# Reshaping a nanobody against a cyanobacterial CBM2 domain

The surface covered by this nanobody was mostly beta strand, bordered by loops. It combined a hydrophobic stretch of phenylalanine, valine and isoleucine with scattered polar and charged side chains, and it offered backbone groups for hydrogen bonding. It belonged to a CBM2 domain-containing protein from Cyanophyceae.

Target sequence: MQSDWQSGFCFDFQVINQGNTKVRDWQVKFQMNQAAINNSWNGNFRPQGSYYVVTPLDWGRVIEPRQSQYLGFCANKLGSDYQPRQISVTGS

Starting nanobody: EVQLVESGGGLVQPGGSLTLSCAASGFTFSNSYMAWYRQAPGKKRELVAYITPGGGTGYMDSVKGRFTISRDNAKNSVYLQMNSLRAEDTAVYYCAKLVLIITGTGGEAYYYWGQGTLVTVSS

In silico complex, binder last:
């Protein structure tokens, strides 16, 4: 019998501002080869080629110093290479 | 500031049971997906079980029906109840948390792992 996960998984991100000034319009980017998001929260998850780019909802656009935003998704597995990779974050 | 401390590992005979605990701090636990991973000697780390903030769970096929993940948000803890243990369950078990840290316009991703707790299933 082949080992198999349930059809999906979930993943979350804590985005924390450790600087001394506000962070505005942050963006999270990650690659996800063999999975498709079916539900997400606290961010706009948009595919761009082989990556997802996540931008904040209106209420979450600003992160004050030492504050955090929490966001995430659940996805269907499409193959064995389903986990997020090359996760990065930027702000302005 | 994020800390994850696993405990509850030990030596157990096949068919036995153990309960693992992961105590978490430095983040809002109730908003977080939590997961258990394991790594046997010479093998890649693999996802064993997960639990969402809302209590949804999932398991790798080889542990389904034997392992149960749970959480206690009041204690900032996630648990793995392991029953009917087999030799192939021998591994170091970890919990983990991904944090994305921004300073100014740039940032980095940090994957926080605990120190792990060793589970040995041997007769």
């Amino acid at each position: 019998m082949q080992s198999d996960w349930q059809s999906g998984f979930c993943f979350d991100f804590q985005v924390i501002n450790q600087g001394n000034t506000k962070v505005r319009d942050w963006q999270v980017k990650f690659q996800m080869n063999q999975a498709a998001i079916n539900n997400s929260w606290n961010g706009n998850f948009r595919p761009q080629g082989s990556y997802y780019v996540v931008t904040p909802l209106d209420w979450g656009r600003v992160i004050e110093p030492r504050q955090s935003q929490y966001l995430g998704f659940c996805a269907n597995k499409l193959g064995s290479d389903y986990q997020p990779r090359q996760i990065s974050v930027t702000g302005s | 500031e994020v800390q994850l401390v696993e405990s509850g590992g030990g030596l157990v005979q096949p068919g036995g049971s153990l309960t693992l605990s992961c105590a978490a701090s430095g983040f809002t636990f109730s908003n977080s997906y939590m997961a258990w991973y394991r790594q046997a000697p010479g093998k890649k780390r693999e996802l064993v079980a997960y639990i969402t903030p809302g209590g949804g769970t999932g398991y790798m096929d080889s542990v389904k029906g034997r392992f149960t993940i749970s959480r206690d948000n009041a204690k900032n803890s996630v648990y793995l109840q392991m029953n009917s243990l087999r030799a192939e369950d021998t591994a170091v078990y970890y919990c983990a948390k991904l944090v994305l840290i921004i300073t100014g316009t740039g940032g980095e991703a940090y994957y926080y792992w605990g120190q792990g707790t060793l589970v040995t299933v041997s007769s």

All structures here, and all gains, losses and ties, were computed rather than measured. Residues are numbered sequentially along each chain, without an antibody numbering scheme.

In the starting model, the nanobody's third binding loop, CDR3, ran alongside a target strand, with binder Leu100 and Ile102 pairing with its backbone. CDR1 met target Asp12 and Tyr70, while CDR2 lay near target Gly8, Phe9 and Cys10. Each design made one substitution in the working design, the best nanobody so far, and was compared with it.

## Thr103Asp

Taken alone, Thr103Asp was predicted to loosen binding. The CDR3 threonine had only grazed target Gln18 and Gly19, yet with aspartate the nanobody could not be placed reliably. A negative charge may have been unwelcome there, but no dependable contacts were available to confirm it.

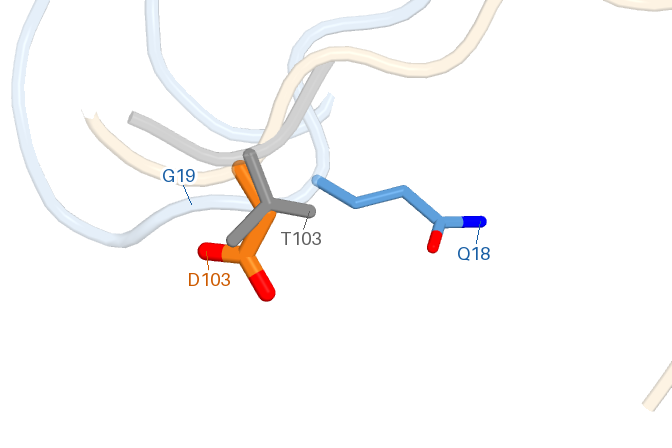
Thr103Asp beside target Gln18 and Gly19, with the old side chain gray, the new one orange and target residues blue. In every panel, a dashed line is a polar contact in that particular model; the discussion ignores those that don't recur across predictions.

## Thr52Val

Predicted affinity for the Thr52Val variant stayed about the same. Valine, similar in shape to threonine, rested against target Cys10 just as the original CDR2 residue had, suggesting that the hydroxyl mattered little. Elsewhere, binder Ile101 lost contact with target Ile16. Threonine was retained.

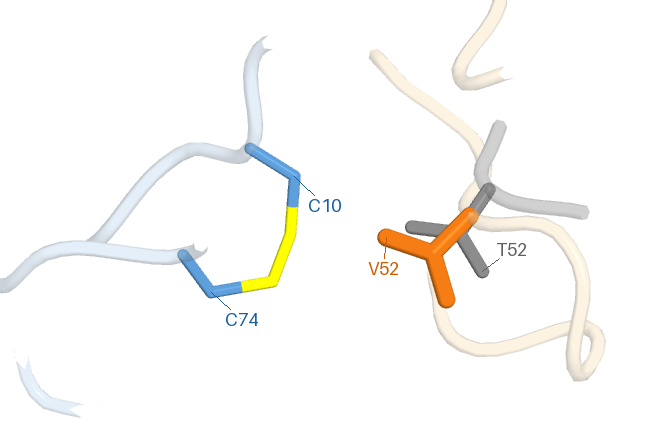
Thr52Val with target Cys10 and Cys74.

## Thr103Gln

Thr103Gln was flagged as roughly neutral for predicted affinity. The longer side chain settled against target Gln18. Meanwhile, binder Lys97 traded its salt bridge with target Asp12 for a hydrogen bond to target Gln14, and binder Tyr33 and Tyr50 lost their packing against target Cys10 and Phe9, respectively. These changes may have cancelled out, and the working design stood.

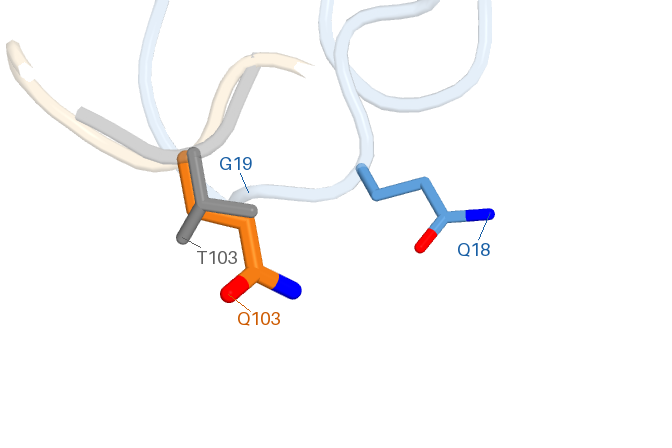
Thr103Gln with target Gln18 and Gly19.

## Leu100Ala

The computed call for Leu100Ala was that binding went down. This CDR3 leucine had nestled among target Phe13, Val15, Val28, Ile87 and Val89. Alanine kept the backbone hydrogen bonds to target Gln14 and Ile16 but reached only Val15 and Val89 in that cluster.

New contacts elsewhere, including binder Leu47 against target Phe9, did not compensate. The likely cost was an underfilled hydrophobic patch, and leucine stayed.

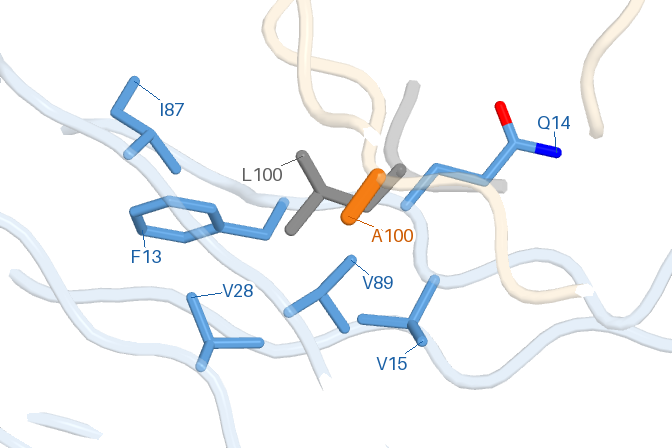
Leu100Ala among target Phe13, Gln14, Val15, Val28, Ile87 and Val89.

## Gly107Leu

Under Gly107Leu, modelled binding was far worse. The CDR3 glycine had hydrogen-bonded, backbone to backbone, with target Val89, whereas the leucine variant had no trustworthy bound structure. Glycine allows tight approaches and unusual backbone angles, either of which leucine might have prevented.

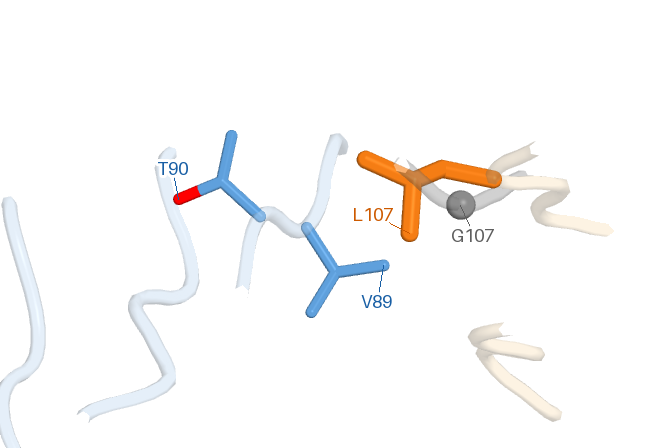
Gly107Leu with target Val89 and Thr90.

## Tyr59Trp

On its own, Tyr59Trp was expected to leave binding about as tight as before. The CDR2 tyrosine had only brushed target Trp5 and Gln6, and tryptophan found no consistent partner. The larger ring apparently had little to work with and was not adopted.

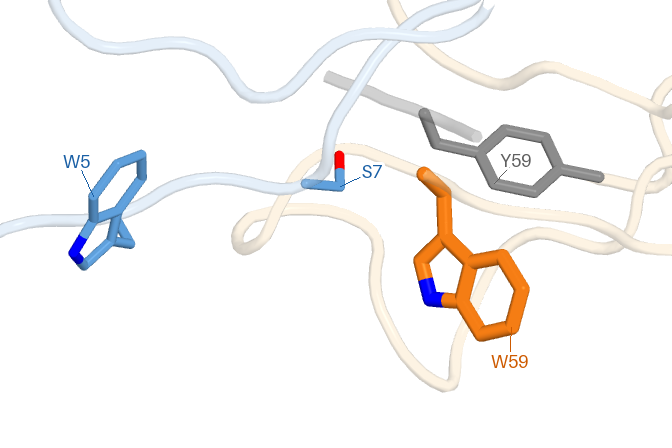
Tyr59Trp with target Trp5 and Ser7.

## Tyr111Gly

Predicted affinity for the Tyr111Gly variant fell sharply. The tyrosine had made only glancing contact with target Phe11, too little to explain the loss, and the variant could not be positioned with confidence. The ring may have supported the shape of CDR3, or glycine may have made the loop too flexible.

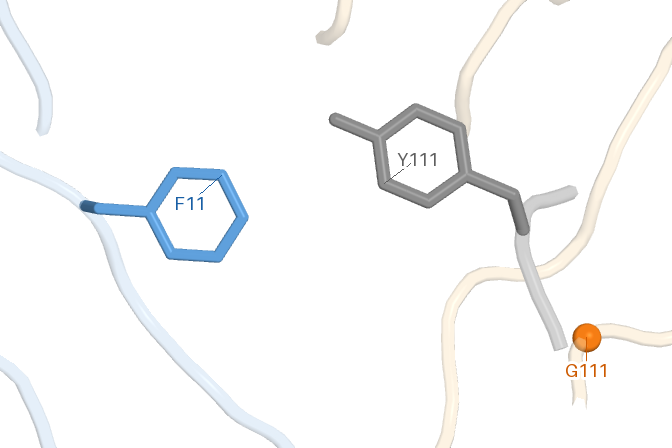
Tyr111Gly with target Phe11.

## Tyr33Gln

Tyr33Gln was flagged for a predicted affinity gain. In CDR1, tyrosine had lain across target Cys10, Phe11 and Asp12, using its own backbone to hydrogen-bond with Asp12. Glutamine still touched that aspartate but used its side chain to bond to the target's backbone.

A flexible amide seemed to suit this strand better than a bulky ring, even though binder Lys97 lost its salt bridge with target Asp12. Gln33 entered the working design.

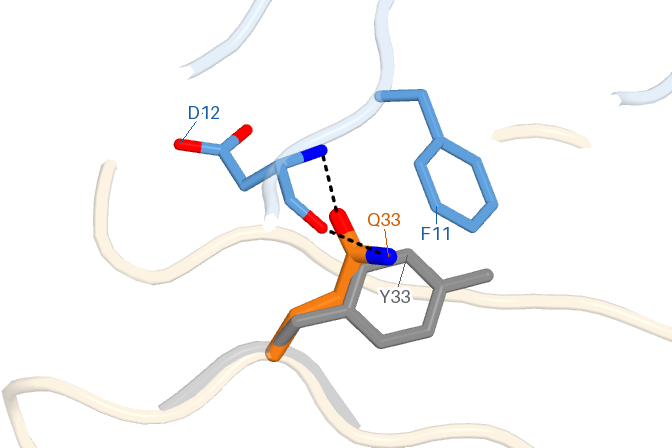
Tyr33Gln with target Phe11 and Asp12, the old binder overlaid on the new pose.

## Ser32His

For Ser32His, the prediction was that binding dropped steeply. This CDR1 serine had skimmed target Gln14, while histidine skimmed target Asp12 and Tyr70. Next door, binder Asn31 lost its contact with target Tyr70. The ring may have disturbed the loop, though these small contact changes hardly explained so large an effect.

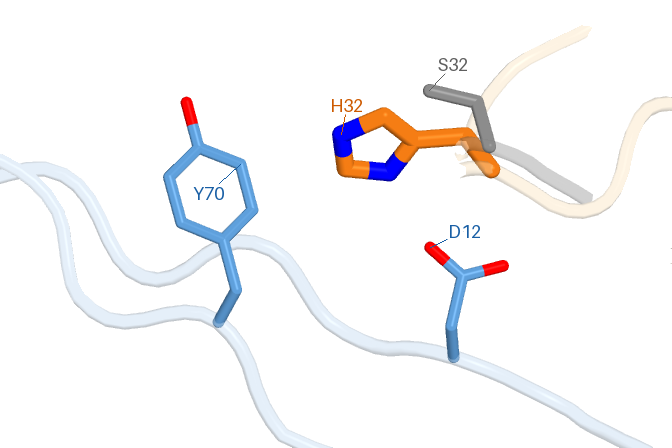
Ser32His with target Asp12 and Tyr70, the old binder overlaid on the new pose.

## Gln33Asn

With Gln33Asn, computed binding was worse. Asparagine remained against target Asp12, but the hydrogen bond once again came from the binder's backbone. Binder Tyr50 also gained packing against target Gly8, while binder Ile101 parted from target Ile16.

Asparagine carries the same amide as glutamine on a chain one carbon shorter, so it probably lacked the reach to bond with the target's backbone. Glutamine stayed.

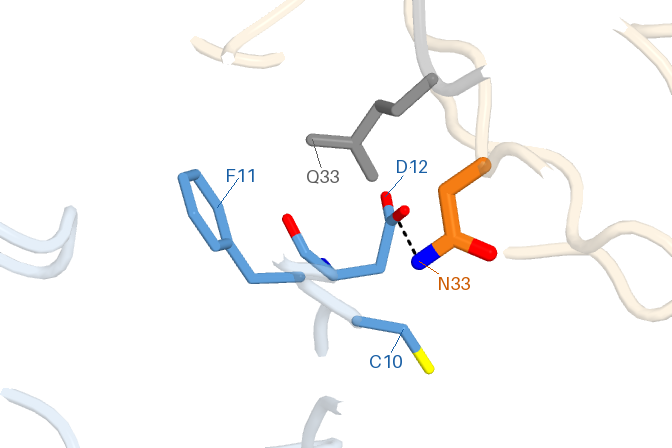
Gln33Asn with target Cys10, Phe11 and Asp12.

## Ile102Tyr

Taken alone, Ile102Tyr was predicted to weaken binding greatly. The CDR3 isoleucine had fitted against target Val15, Val23, Val89 and Gly91. Tyrosine preserved the backbone pairing with target Ile16 and Gln18. On the target, it also reached Asn17 and Thr90 and hydrogen-bonded to the Gly91 backbone, but it lost Val15.

The nanobody shifted, separating binder Thr105 from target Gly91 and binder Ile101 from target Ile16. The ring was probably too large for the site, so its new contacts came at the expense of the surrounding fit.

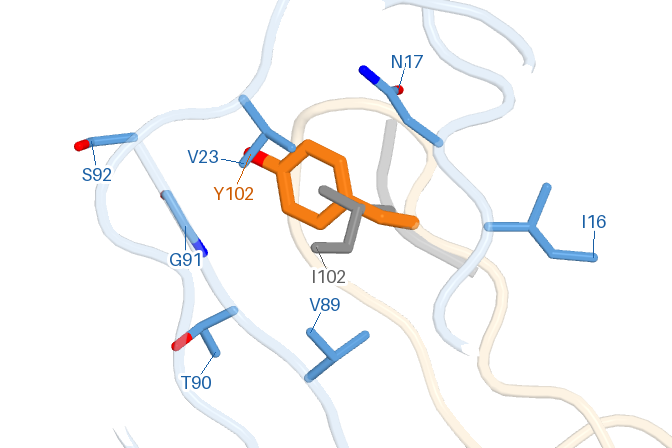
Ile102Tyr with target Ile16, Asn17, Val23 and Val89 through Ser92.

## Gly56Phe

Predicted affinity for the Gly56Phe variant went up. The CDR2 glycine had scarcely reached target Ser3, whereas phenylalanine lay against target Cys10. Farther away, binder Ile102 gained contact with target Thr90. Covering the fairly nonpolar cysteine with a ring plausibly supplied the benefit, and Phe56 was carried forward alongside Gln33.

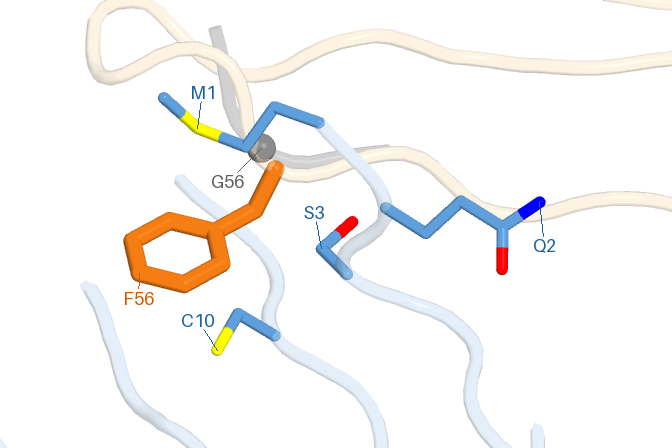
Gly56Phe with target Met1, Gln2, Ser3 and Cys10.

## Gly58Glu

Gly58Glu registered as a gain in modelled affinity. This CDR2 glycine had no lasting contact with the target. Glutamate formed a salt bridge with target Lys77, and both hydrogen-bonded to and leaned against target Tyr82. Binder Tyr50 also engaged target Gln83, while binder Tyr59 gave up a backbone hydrogen bond to target Tyr82.

A lysine amine and a tyrosine hydroxyl are natural partners for a carboxylate, which likely explained the gain. Glu58 joined the working design.

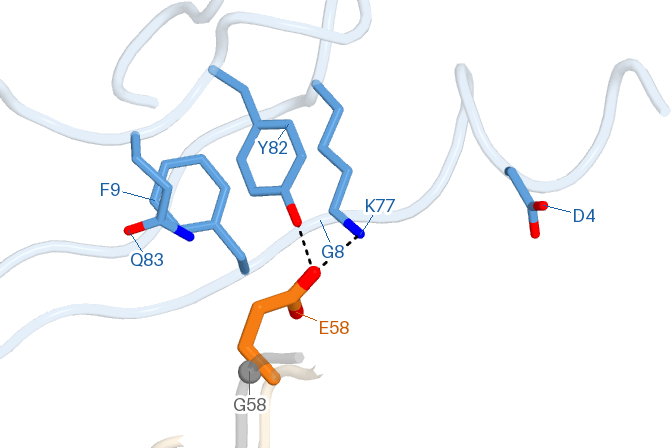
Gly58Glu with target Asp4, Gly8, Phe9, Lys77, Tyr82 and Gln83.

## Val99Ile

The call on Val99Ile was lower predicted binding. The CDR3 valine had touched target Gln14 and Ile16, but isoleucine kept only Ile16. Even one extra carbon may have spoiled the fit between these neighbors on the strand, and valine was retained.

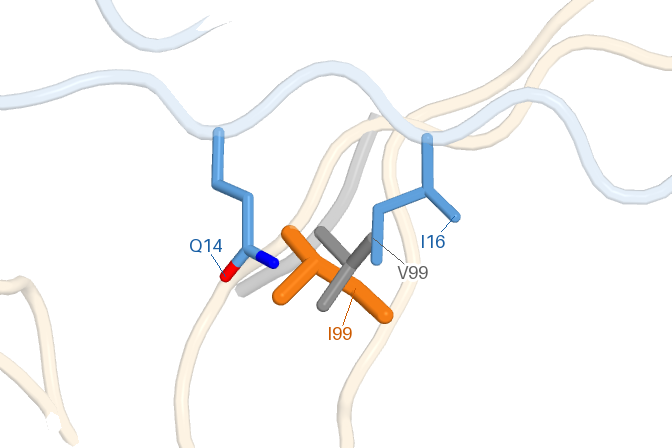
Val99Ile with target Gln14 and Ile16.

## Thr105Ser

Under Thr105Ser, modelled binding was essentially unaffected. Serine kept this CDR3 position's backbone hydrogen bond with target Gly91 but lost the packing against target Gly91 and Ser92. Binder Tyr112 gained a hydrogen bond to target Gln18. Either threonine's methyl group contributed little or the new bond offset its loss. The substitution was not kept.

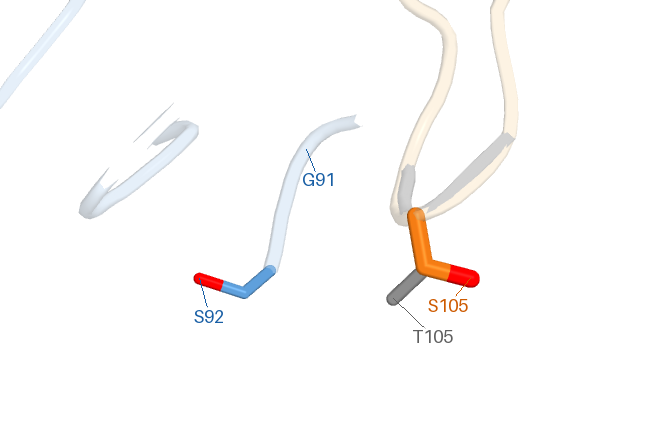
Thr105Ser with target Gly91 and Ser92.

## Pro53Glu

By itself, Pro53Glu was expected to leave binding about level with the working design. The CDR2 proline had rested on target Asp12. Glutamate made a backbone hydrogen bond to that aspartate, and binder Thr52 gained contact with it too. However, the substitution brought negative charges close together, and their repulsion may have cancelled the benefit. Proline stayed.

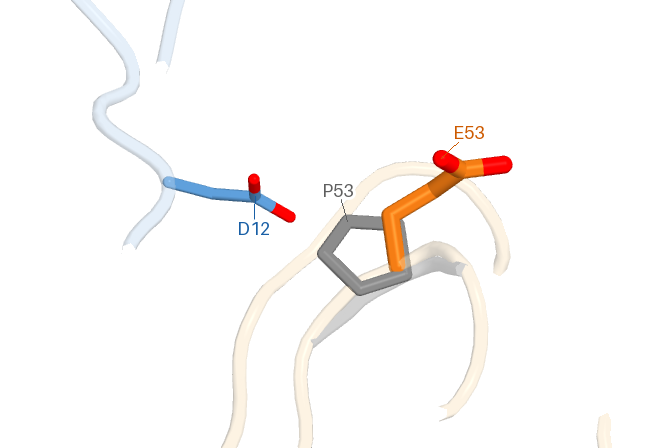
Pro53Glu with target Asp12.

## Tyr33Gln/Gly56Phe/Gly58Glu

The best design overall was Tyr33Gln/Gly56Phe/Gly58Glu. It was predicted to bind far better than the starting nanobody, and its interface was modelled with confidence. Its substitutions lay in CDR1 and CDR2, leaving the CDR3 sequence intact.

Final nanobody: EVQLVESGGGLVQPGGSLTLSCAASGFTFSNSQMAWYRQAPGKKRELVAYITPGGFTEYMDSVKGRFTISRDNAKNSVYLQMNSLRAEDTAVYYCAKLVLIITGTGGEAYYYWGQGTLVTVSS

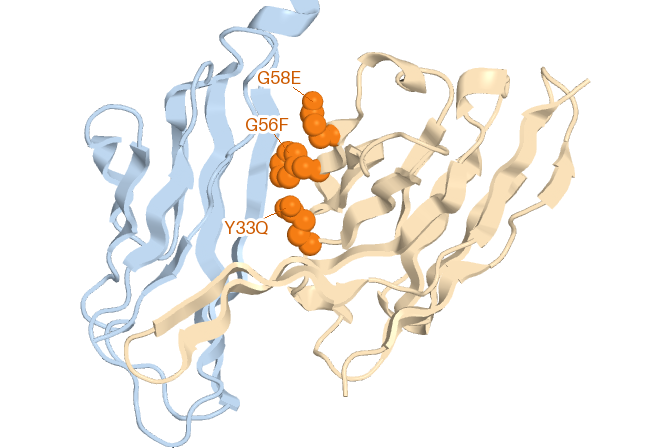
The final complex, with the target pale blue, the binder pale orange and the Tyr33Gln/Gly56Phe/Gly58Glu side chains as orange spheres.

## What this target wants from a binder

The predictions favored a CDR3 that paired its backbone with target Gln14, Ile16 and Gln18 and brought aliphatic side chains of matching size: valine at binder position 99, leucine at 100 and isoleucine at 102. Around that core, they favored glutamine at binder position 33 to reach the backbone of target Asp12, phenylalanine at 56 to cover target Cys10, and glutamate at 58 to meet target Lys77 and Tyr82.

Binder positions 52, 53, 59 and 105 tolerated the substitutions tried without a predicted gain, and position 103 accepted glutamine but not aspartate. The predictions argued against shortening binder Leu100 or Gln33 and against enlarging Val99 or Ile102. They also favored keeping binder Ser32, Gly107 and Tyr111, where the replacements tried were very costly despite sparse contact with the target.